Side-chain swaps in a minibinder against beta-lactamase

The binder covered a largely helical surface of a bacterial beta-lactamase, where aromatic and aliphatic side chains lay among several arginines. All structures and binding effects described here were predicted by computation, and none was measured.

Target sequence: MQVFDLPVHRVSSWIFNGYLVAIDEDHALMVDPGIPVVSDRLVAALRKDLGREDCKAVTVLATHGHSDHVGGVSHLCDTLGDTATEVFLPDLCRSYLAGEKPRRFGTLTASVRFAPVWRQQPFERRALAQFASTARTAGYGANDRMTTDFDITGFLAGGDTIVGAPGWEVIHAPGHTDDSTCYYHRDSATLLAGDAVATIDGRAWFNPEYVDLAASTETEERLRSLDVRHLLPGHGLPITATNVWRSAISANEPPPGRGLLASCSRRFGRWTR

Starting binder sequence: GTTVTKYRKDDKIIIIITNEDGNTLTVIIDKDGDVYLKASDDEDHFIMVIPHDDEVIVMVKFDIYHVPLN

Predicted starting complex, target first:
């Protein structure tokens, strides 16, 4: 589904969002192919929905190395076949693949706080099954060390350019993970936020799942300084608004809630420490 | 192997997942639908609790358990 006038398309299966950016007839970006079905839907969006069966090059990007954002990359590359495909990961993933253990947050508390985000998107049993089956073969989170089952072309640090994608900026956005990265298109005010920012009930929520609160706070301040009218999260529904930050919720704030899940998040946040 | 026990007590639904080492994860759903998690150890556990139709799906360390509500 095209999100707005810029040729960015969200595909999803349950909570796993992937994004297709049609740079031109011959080049596309594919961001966060998190599970095989999302990879299939990214290719279908490119070839079927946009009619770009002859697209010559695909650049695959990840917002971070968690398994739910890279678990479909190997399948994507296989499905693209002879299409020239390059894969870029956030710069810190270089050290993780060399053996440095990524920092991990306490998942018991995080699962409770984040569950309301998950319920906004229609559950698909296949998505859960594919996540469970790929989580230990690609990325980190299930494993305490990063692994991949795909070839990596290179790594992107904050401020780097994306070859063939003018206007897209790489923003290092640590907090949720140390490697957390956003991709920002200034002219259209579009942010591919990954998990630096989630969405809930039409509001941005700076991710309450973090390894480093100080880094998360600095990231929040920097992202709030950007003109963002189209917020495209790794989990949750996209938001289009004049200023997506106006009603944004900081990482330490409970979500405003009228639902059972919002109540559960606040209650468990106090008890699962 | 792993065992899964479900019972009701005081208008709450209690689900206990016990691994081969005797470590447990307890999921408590109260009458208001609030969900509480308690682990027998202090290790980080990746957990998803997904109510769907007439069951609760619990994923613990990437193993999936389907627990009927009836």
């Amino acid at each position: 589904m095209q999100v707005f006038d810029l040729p960015v398309h969200r595909v999803s299966s349950w909570i796993f969002n992937g994004y297709l950016v049609a740079i031109d007839e011959d080049h596309a970006l594919m961001v966060d192919p998190g599970i095989p079905v999302v990879s299939d839907r990214l290719v279908a969006a490119l070839r079927k929905d946009l009619g770009r069966e002859d697209c010559k090059a695909v650049t695959v990007l990840a917002t971070h190395g968690h398994s739910d954002h890279v678990g479909g990359v190997s399948h994507l590359c296989d499905t693209l076949g002879d299409t020239a495909t390059e894969v870029f990961l956030p710069d810190l993933c270089r050290s993780y693949l060399a053996g440095e253990k990524p920092r991990r947050f306490g998942t018991l508390t995080a699962s409770v706080r984040f569950a309301p985000v998950w319920r906004q998107q229609p559950f698909e049993r296949r998505a859960l099954a594919q996540f469970a089956s790929t989580a230990r073969t690609a990325g980190y989170g299930a494993n305490d060390r990063m692994t991949t089952d795909f070839d990596i072309t290179g790594f992107l640090a904050g401020g780097d350019t994306i070859v063939g994608a003018p206007g897209w900026e790489v923003i290092h956005a640590p907090g949720h993970t140390d490697d957390s990265t956003c991709y920002y298109h200034r002219d259209s005010a579009t942010l591919l936020a990954g998990d630096a920012v989630a969405t809930i009930d039409g509001r941005a929520w700076f991710n309450p799942e973090y390894v480093d609160l100080a880094a998360s706070t600095e990231t929040e301040e920097r992202l709030r300084s950007l003109d963002v009218r189209h917020l495209l999260p790794g989990h949750g529904l996209p938001i289009t608004a004049t200023n997506v930050w106006r009603s944004a919720i900081s990482a330490n704030e409970p979500p405003p809630g009228r639902g059972l899940l919002a109540s559960c998040s606040r209650r468990f946040g106090r008890w699962t420490r | 192997g792993t065992t899964v026990t479900k019972y009701r007590k005081d208008d709450k639904i209690i689900i206990i997942i016990t691994n081969e080492d005797g470590n447990t994860l307890t999921v408590i759903i109260d009458k208001d639908g609030d969900v509480y998690l308690k682990a027998s150890d202090d290790e980080d556990h990746f957990i998803m609790v997904i109510p769907h139709d007439d069951e609760v799906i619990v994923m613990v360390k990437f193993d999936i358990y389907h627990v009927p509500l009836n």

In what follows, W14, I15 and all residues numbered above 100 belong to the target, and the rest to the 70-residue binder. At the start, the binder's strands and loops lay against hydrophobic target residues such as W14, F123, L128 and F131, and formed salt bridges with R125 and R267. Each design was made from, and compared with, the best design so far.

1. G33D with I50L was predicted to be neutral. On strand 5, leucine 50 kept the target's W14 and L128 but exchanged F123 for W118, while position 33 lost its faint contact with L260 and C264. The binder shifted, and its D34 and Y36 lost polar bonds to R267. Neither swap was kept.

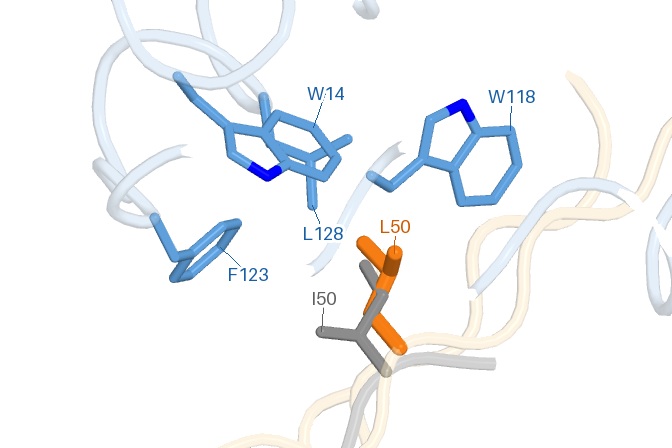
I50L is shown with the old side chain gray, the new one orange, and target residues W14, W118, F123 and L128 blue. Throughout, dashed lines are the polar contacts of just the one model drawn; the discussion ignores those that don't recur across predictions.

2. V35I, K61N and H66Y were predicted to improve binding, and all were carried forward. On strand 7, tyrosine 66 lay against the target's R125, which histidine had only grazed. Position 61 kept its backbone hydrogen bond to R136, and isoleucine 35 lost valine's packing against C264 and F268. Aromatic rings pair well with arginine, making Y66 a plausible but unproven source of the gain.

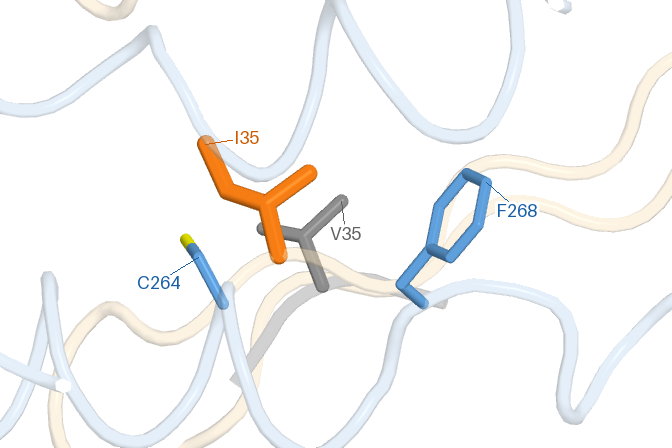
V35I is shown beside target residues C264 and F268.

3. I35V with A39P was level with the best design so far by the score. On strand 4, valine 35 settled against L260 and proline 39 against L108, firming up marginal contacts. This extra hydrophobic packing brought no net benefit, and the swaps were dropped.

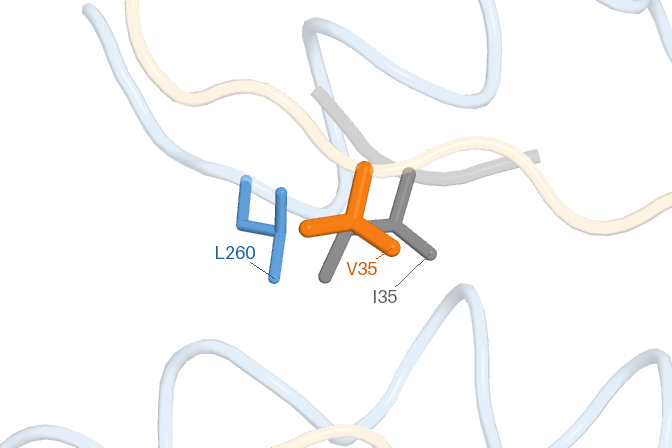
I35V is shown beside target residue L260.

4. K38D, I47M, H52D and I64V were predicted to impair binding severely. Aspartate 52 gained a salt bridge with R125, but the binder shifted and positions 36 and 38 both left W271. Methionine 47 touched L108 but lost the backbone hydrogen bond to S111, and the shorter valine 64 no longer reached A132. These losses apparently outweighed the new charge pair.

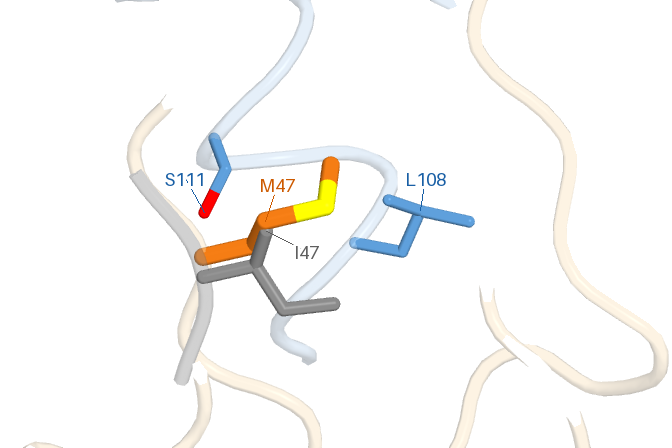
I47M is shown with target residues L108 and S111.

5. Y36S with A39W was predicted to be neutral and was not adopted. Serine 36 gave up tyrosine's hydrogen bond to R267 and its packing against R267 and W271, while tryptophan 39 only brushed S265 and R266 as the binder moved. The contacts did not explain why these losses were tolerated.

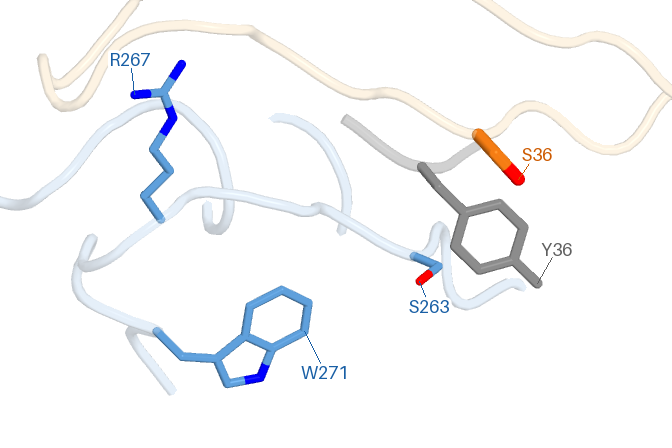
Y36S is shown with target residues S263, R267 and W271.

6. I50L, H52E and F62G were predicted to be strongly deleterious. The binder could not be placed reliably, so its new contacts were unknown. Previously, I50 and H52 had shared F123, and loop residue F62 had covered F131, A132, A135 and A142. Replacing that ring with flexible glycine was a likely cause, though it was not tested alone.

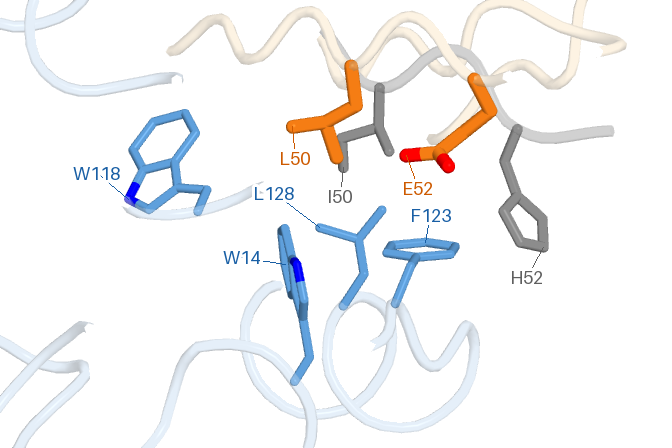
I50L and H52E are shown with target residues W14, W118, F123 and L128.

7. The design with M48I, M59L and Y66F was predicted to bind more weakly. Both methionines had lain against F131, and neither replacement did: isoleucine 48 met W118 and L128, and leucine 59 met L128 and A132. Phenylalanine 66 retained R125. Branched side chains may have fitted this patch less well than flexible methionine, although the binder also shifted and lost W271.

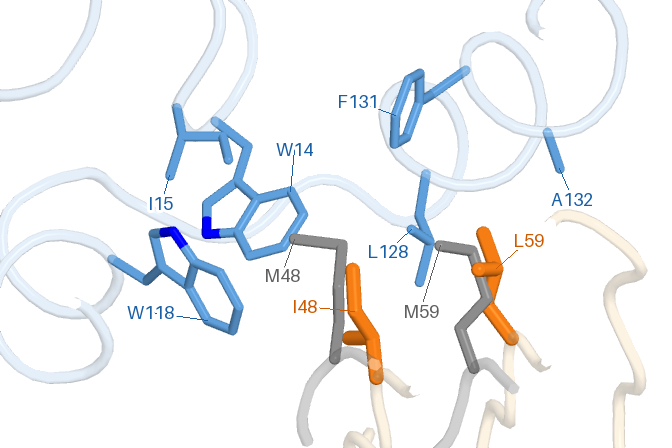
M48I and M59L are shown with target residues including W14, W118, L128, F131 and A132.

8. K38R with D44I was inferior by the score. Loop residue 44, formerly just skimming G106 and T107, now rested against L108. However, arginine 38 found no stable partner where lysine had met W271, and the binder's I50 lost L128. The added hydrophobic contact seemed insufficient to compensate.

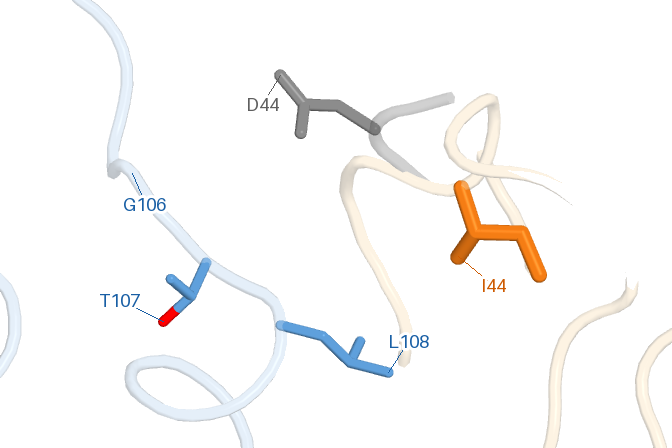
D44I is shown with target residues G106, T107 and L108.

9. H45Y, I47H and E55Q were predicted to impair binding greatly. Backbone hydrogen bonds to T107 and S111 survived, but the one from position 45 to L108 vanished, as did packing against W271. Glutamine 55 reduced the salt bridge with R125 to a hydrogen bond, and histidine 47 set a polar ring against L108. Either change in chemistry could have contributed.

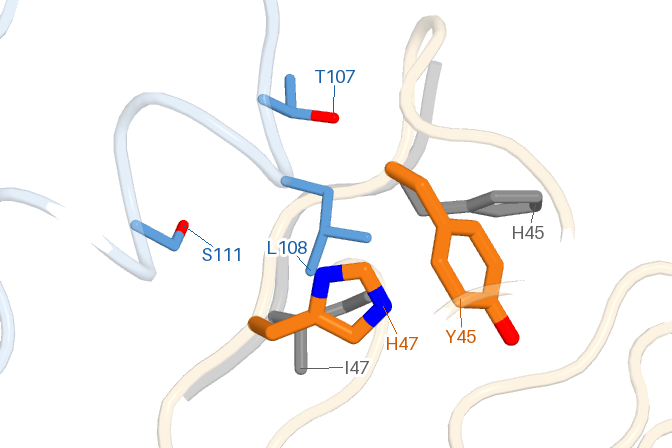
I47H and H45Y are shown with target residues T107, L108 and S111.

10. I50L with P51I was predicted to be beneficial, and both joined the swaps from design 2 in the best design so far. Leucine 50 held W14 and F123 but released L128, which the binder's M59 picked up. Position 51 had no lasting target contact before or after. Proline lacks a backbone amide hydrogen, so replacing it may have made strand 5 more regular.

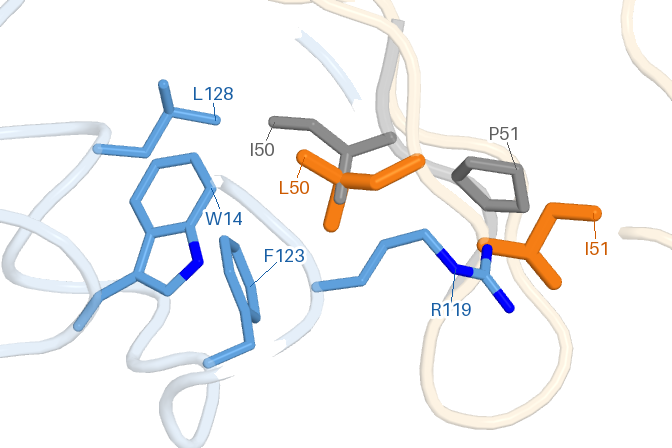
I50L and P51I are shown with target residues W14, R119, F123 and L128.

11. K38W, L50I and I64V were predicted to be deleterious. The binder shifted, tryptophan 38 merely grazed T272, and position 50 kept W14 and F123. Valine 64 held L128 but lost A132, as in design 4, which suggested that isoleucine's extra carbon was useful there.

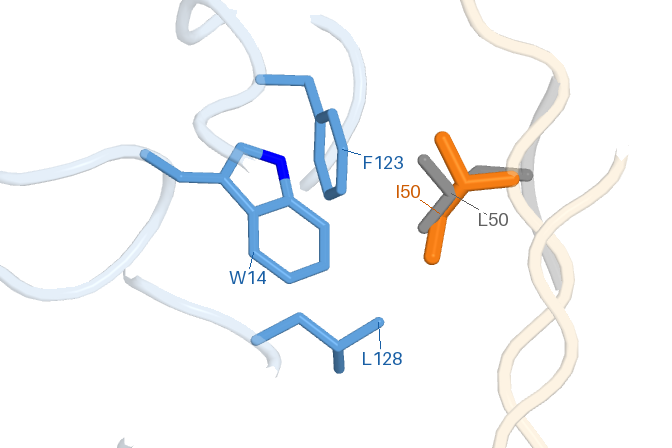
L50I is shown with target residues W14, F123 and L128.

12. The design with T5K, D11G, I13V and V60L was predicted to bind more tightly and became the best design so far. These positions, on strands 1, 2 and 6 and in a loop, made no persistent target contact in either form. The contacts therefore left the gain unexplained, though an effect on the binder's own fold was possible.

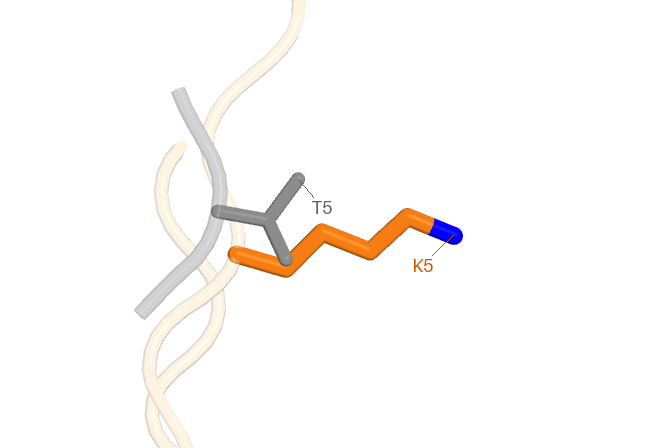
T5K is shown with no target residue near enough to draw.

13. I35V, M48I and Y66I were far inferior by the score. Valine 35 lost isoleucine's packing against L260 and L261, and isoleucine 66 scarcely reached R125, consistent with a preference for a large flat ring there. Position 48 retained W14 and W118, but the binder moved and its I47 lost packing against L108.

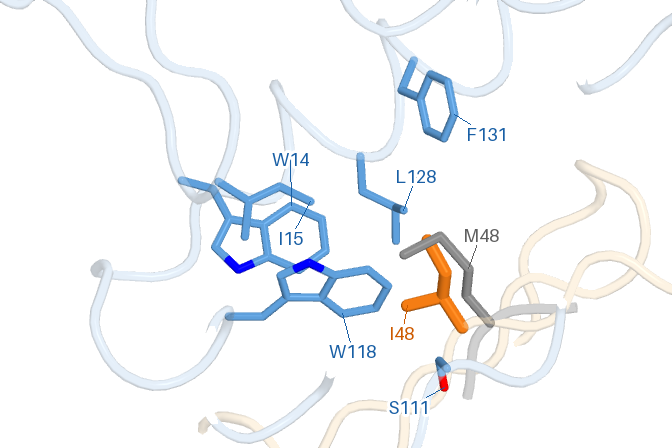
M48I is shown with target residues W14, I15, S111, W118, L128 and F131.

14. I35M, M59Y and F62Y were predicted to impair binding sharply. Tyrosine 59 added A132 to its contacts, and tyrosine 62 formed hydrogen bonds with N143 but left F131. Methionine 35 lost L260 and L261. The binder shifted, perhaps to accommodate the larger side chains, and the new polar bonds did not rescue the design.

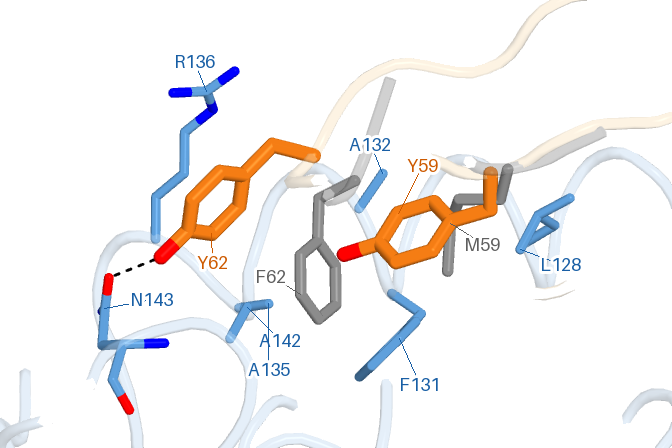
F62Y and M59Y are shown with target residues including L128, F131, A132, A142 and N143.

15. The design with D34V, I35W, Y36D and Y66W was predicted to bind far more weakly. As the binder shifted, valine 34 met C264, tryptophan 35 left L260 and L261 for V112 and A115, and aspartate 36 exchanged R267 for F268. Tryptophan 66 still lay against R125, so the changes on strand 4 seemed the likelier cause.

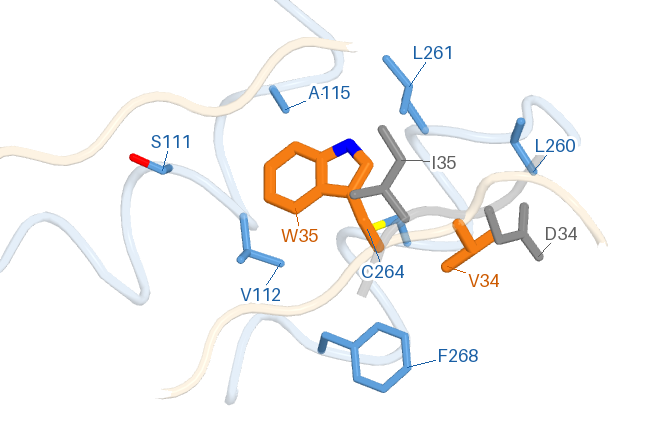
I35W and D34V are shown with target residues including V112, A115, L260, L261 and C264.

16. D34F with D44E was predicted to be highly deleterious. Both aspartates had made only glancing contacts, whereas phenylalanine 34 pressed against S263, C264 and R267, and glutamate 44 formed a salt bridge with R104. Yet the binder moved and its I35 lost L260, so the local gains may have come at the expense of overall fit.

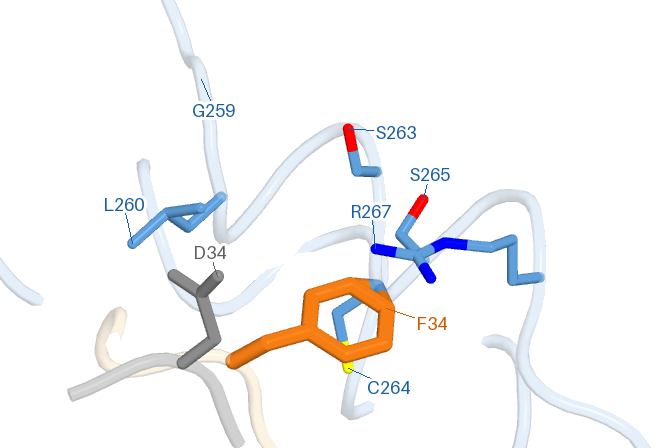
D34F is shown with target residues including L260, S263, C264 and R267.

17. K5T, V13I and I35V, each restoring a starting residue, were inferior by the score. Positions 5 and 13 remained off the interface, while valine 35 met F268 in place of L260 and L261. Because I35V had been tolerated in design 3, its effect may have depended on context, or the other swaps may have been responsible.

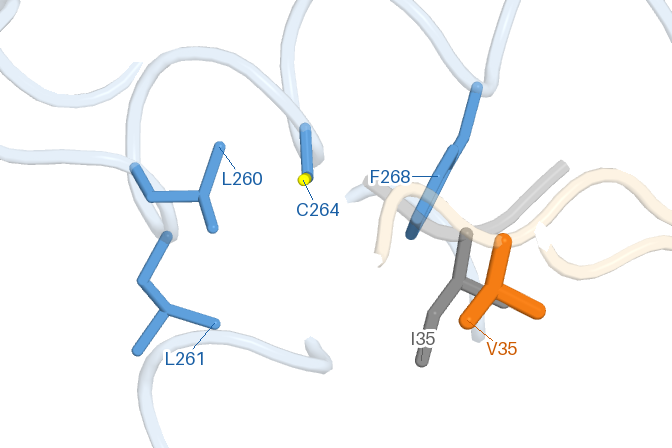
I35V is shown with target residues L260, L261, C264 and F268.

Design 12 was the best overall and was far superior to the start by the score, with a confidently modelled interface. It carried T5K, D11G, I13V, V35I, I50L, P51I, V60L, K61N and H66Y.

Final binder sequence: GTTVKKYRKDGKVIIIITNEDGNTLTVIIDKDGDIYLKASDDEDHFIMVLIHDDEVIVMLNFDIYYVPLN

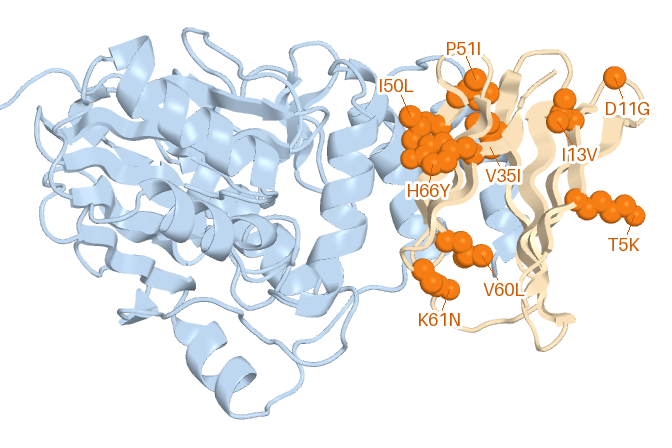
The final complex is shown with the target pale blue, the binder pale orange, and side chains that differ from the start as orange spheres.

Against this target, the predictions favored a broad hydrophobic face. The binder's M48 and L50 covered W14, with W118 and F123 respectively, and H52 and I57 also met F123. Flexible M59, aromatic F62 and aliphatic I64 covered the patch around L128 and F131, while a medium-sized I35 met L260 and L261. The favored polar features were an acid at 55 and a large ring at 66 for R125, plus backbone hydrogen bonds from positions 45 to 47 to T107 and S111 and from 61 to R136. Y36 engaged R267, although one design lost it without penalty.

The predictions disfavored designs that shrank positions 62 or 64, replaced the methionines at 48 or 59, removed the charge at 55, or put bulky rings at 34 or 35, though each of these swaps came with others. Added contacts often failed to help when the binder shifted, whereas swaps away from the interface were able to improve predicted binding.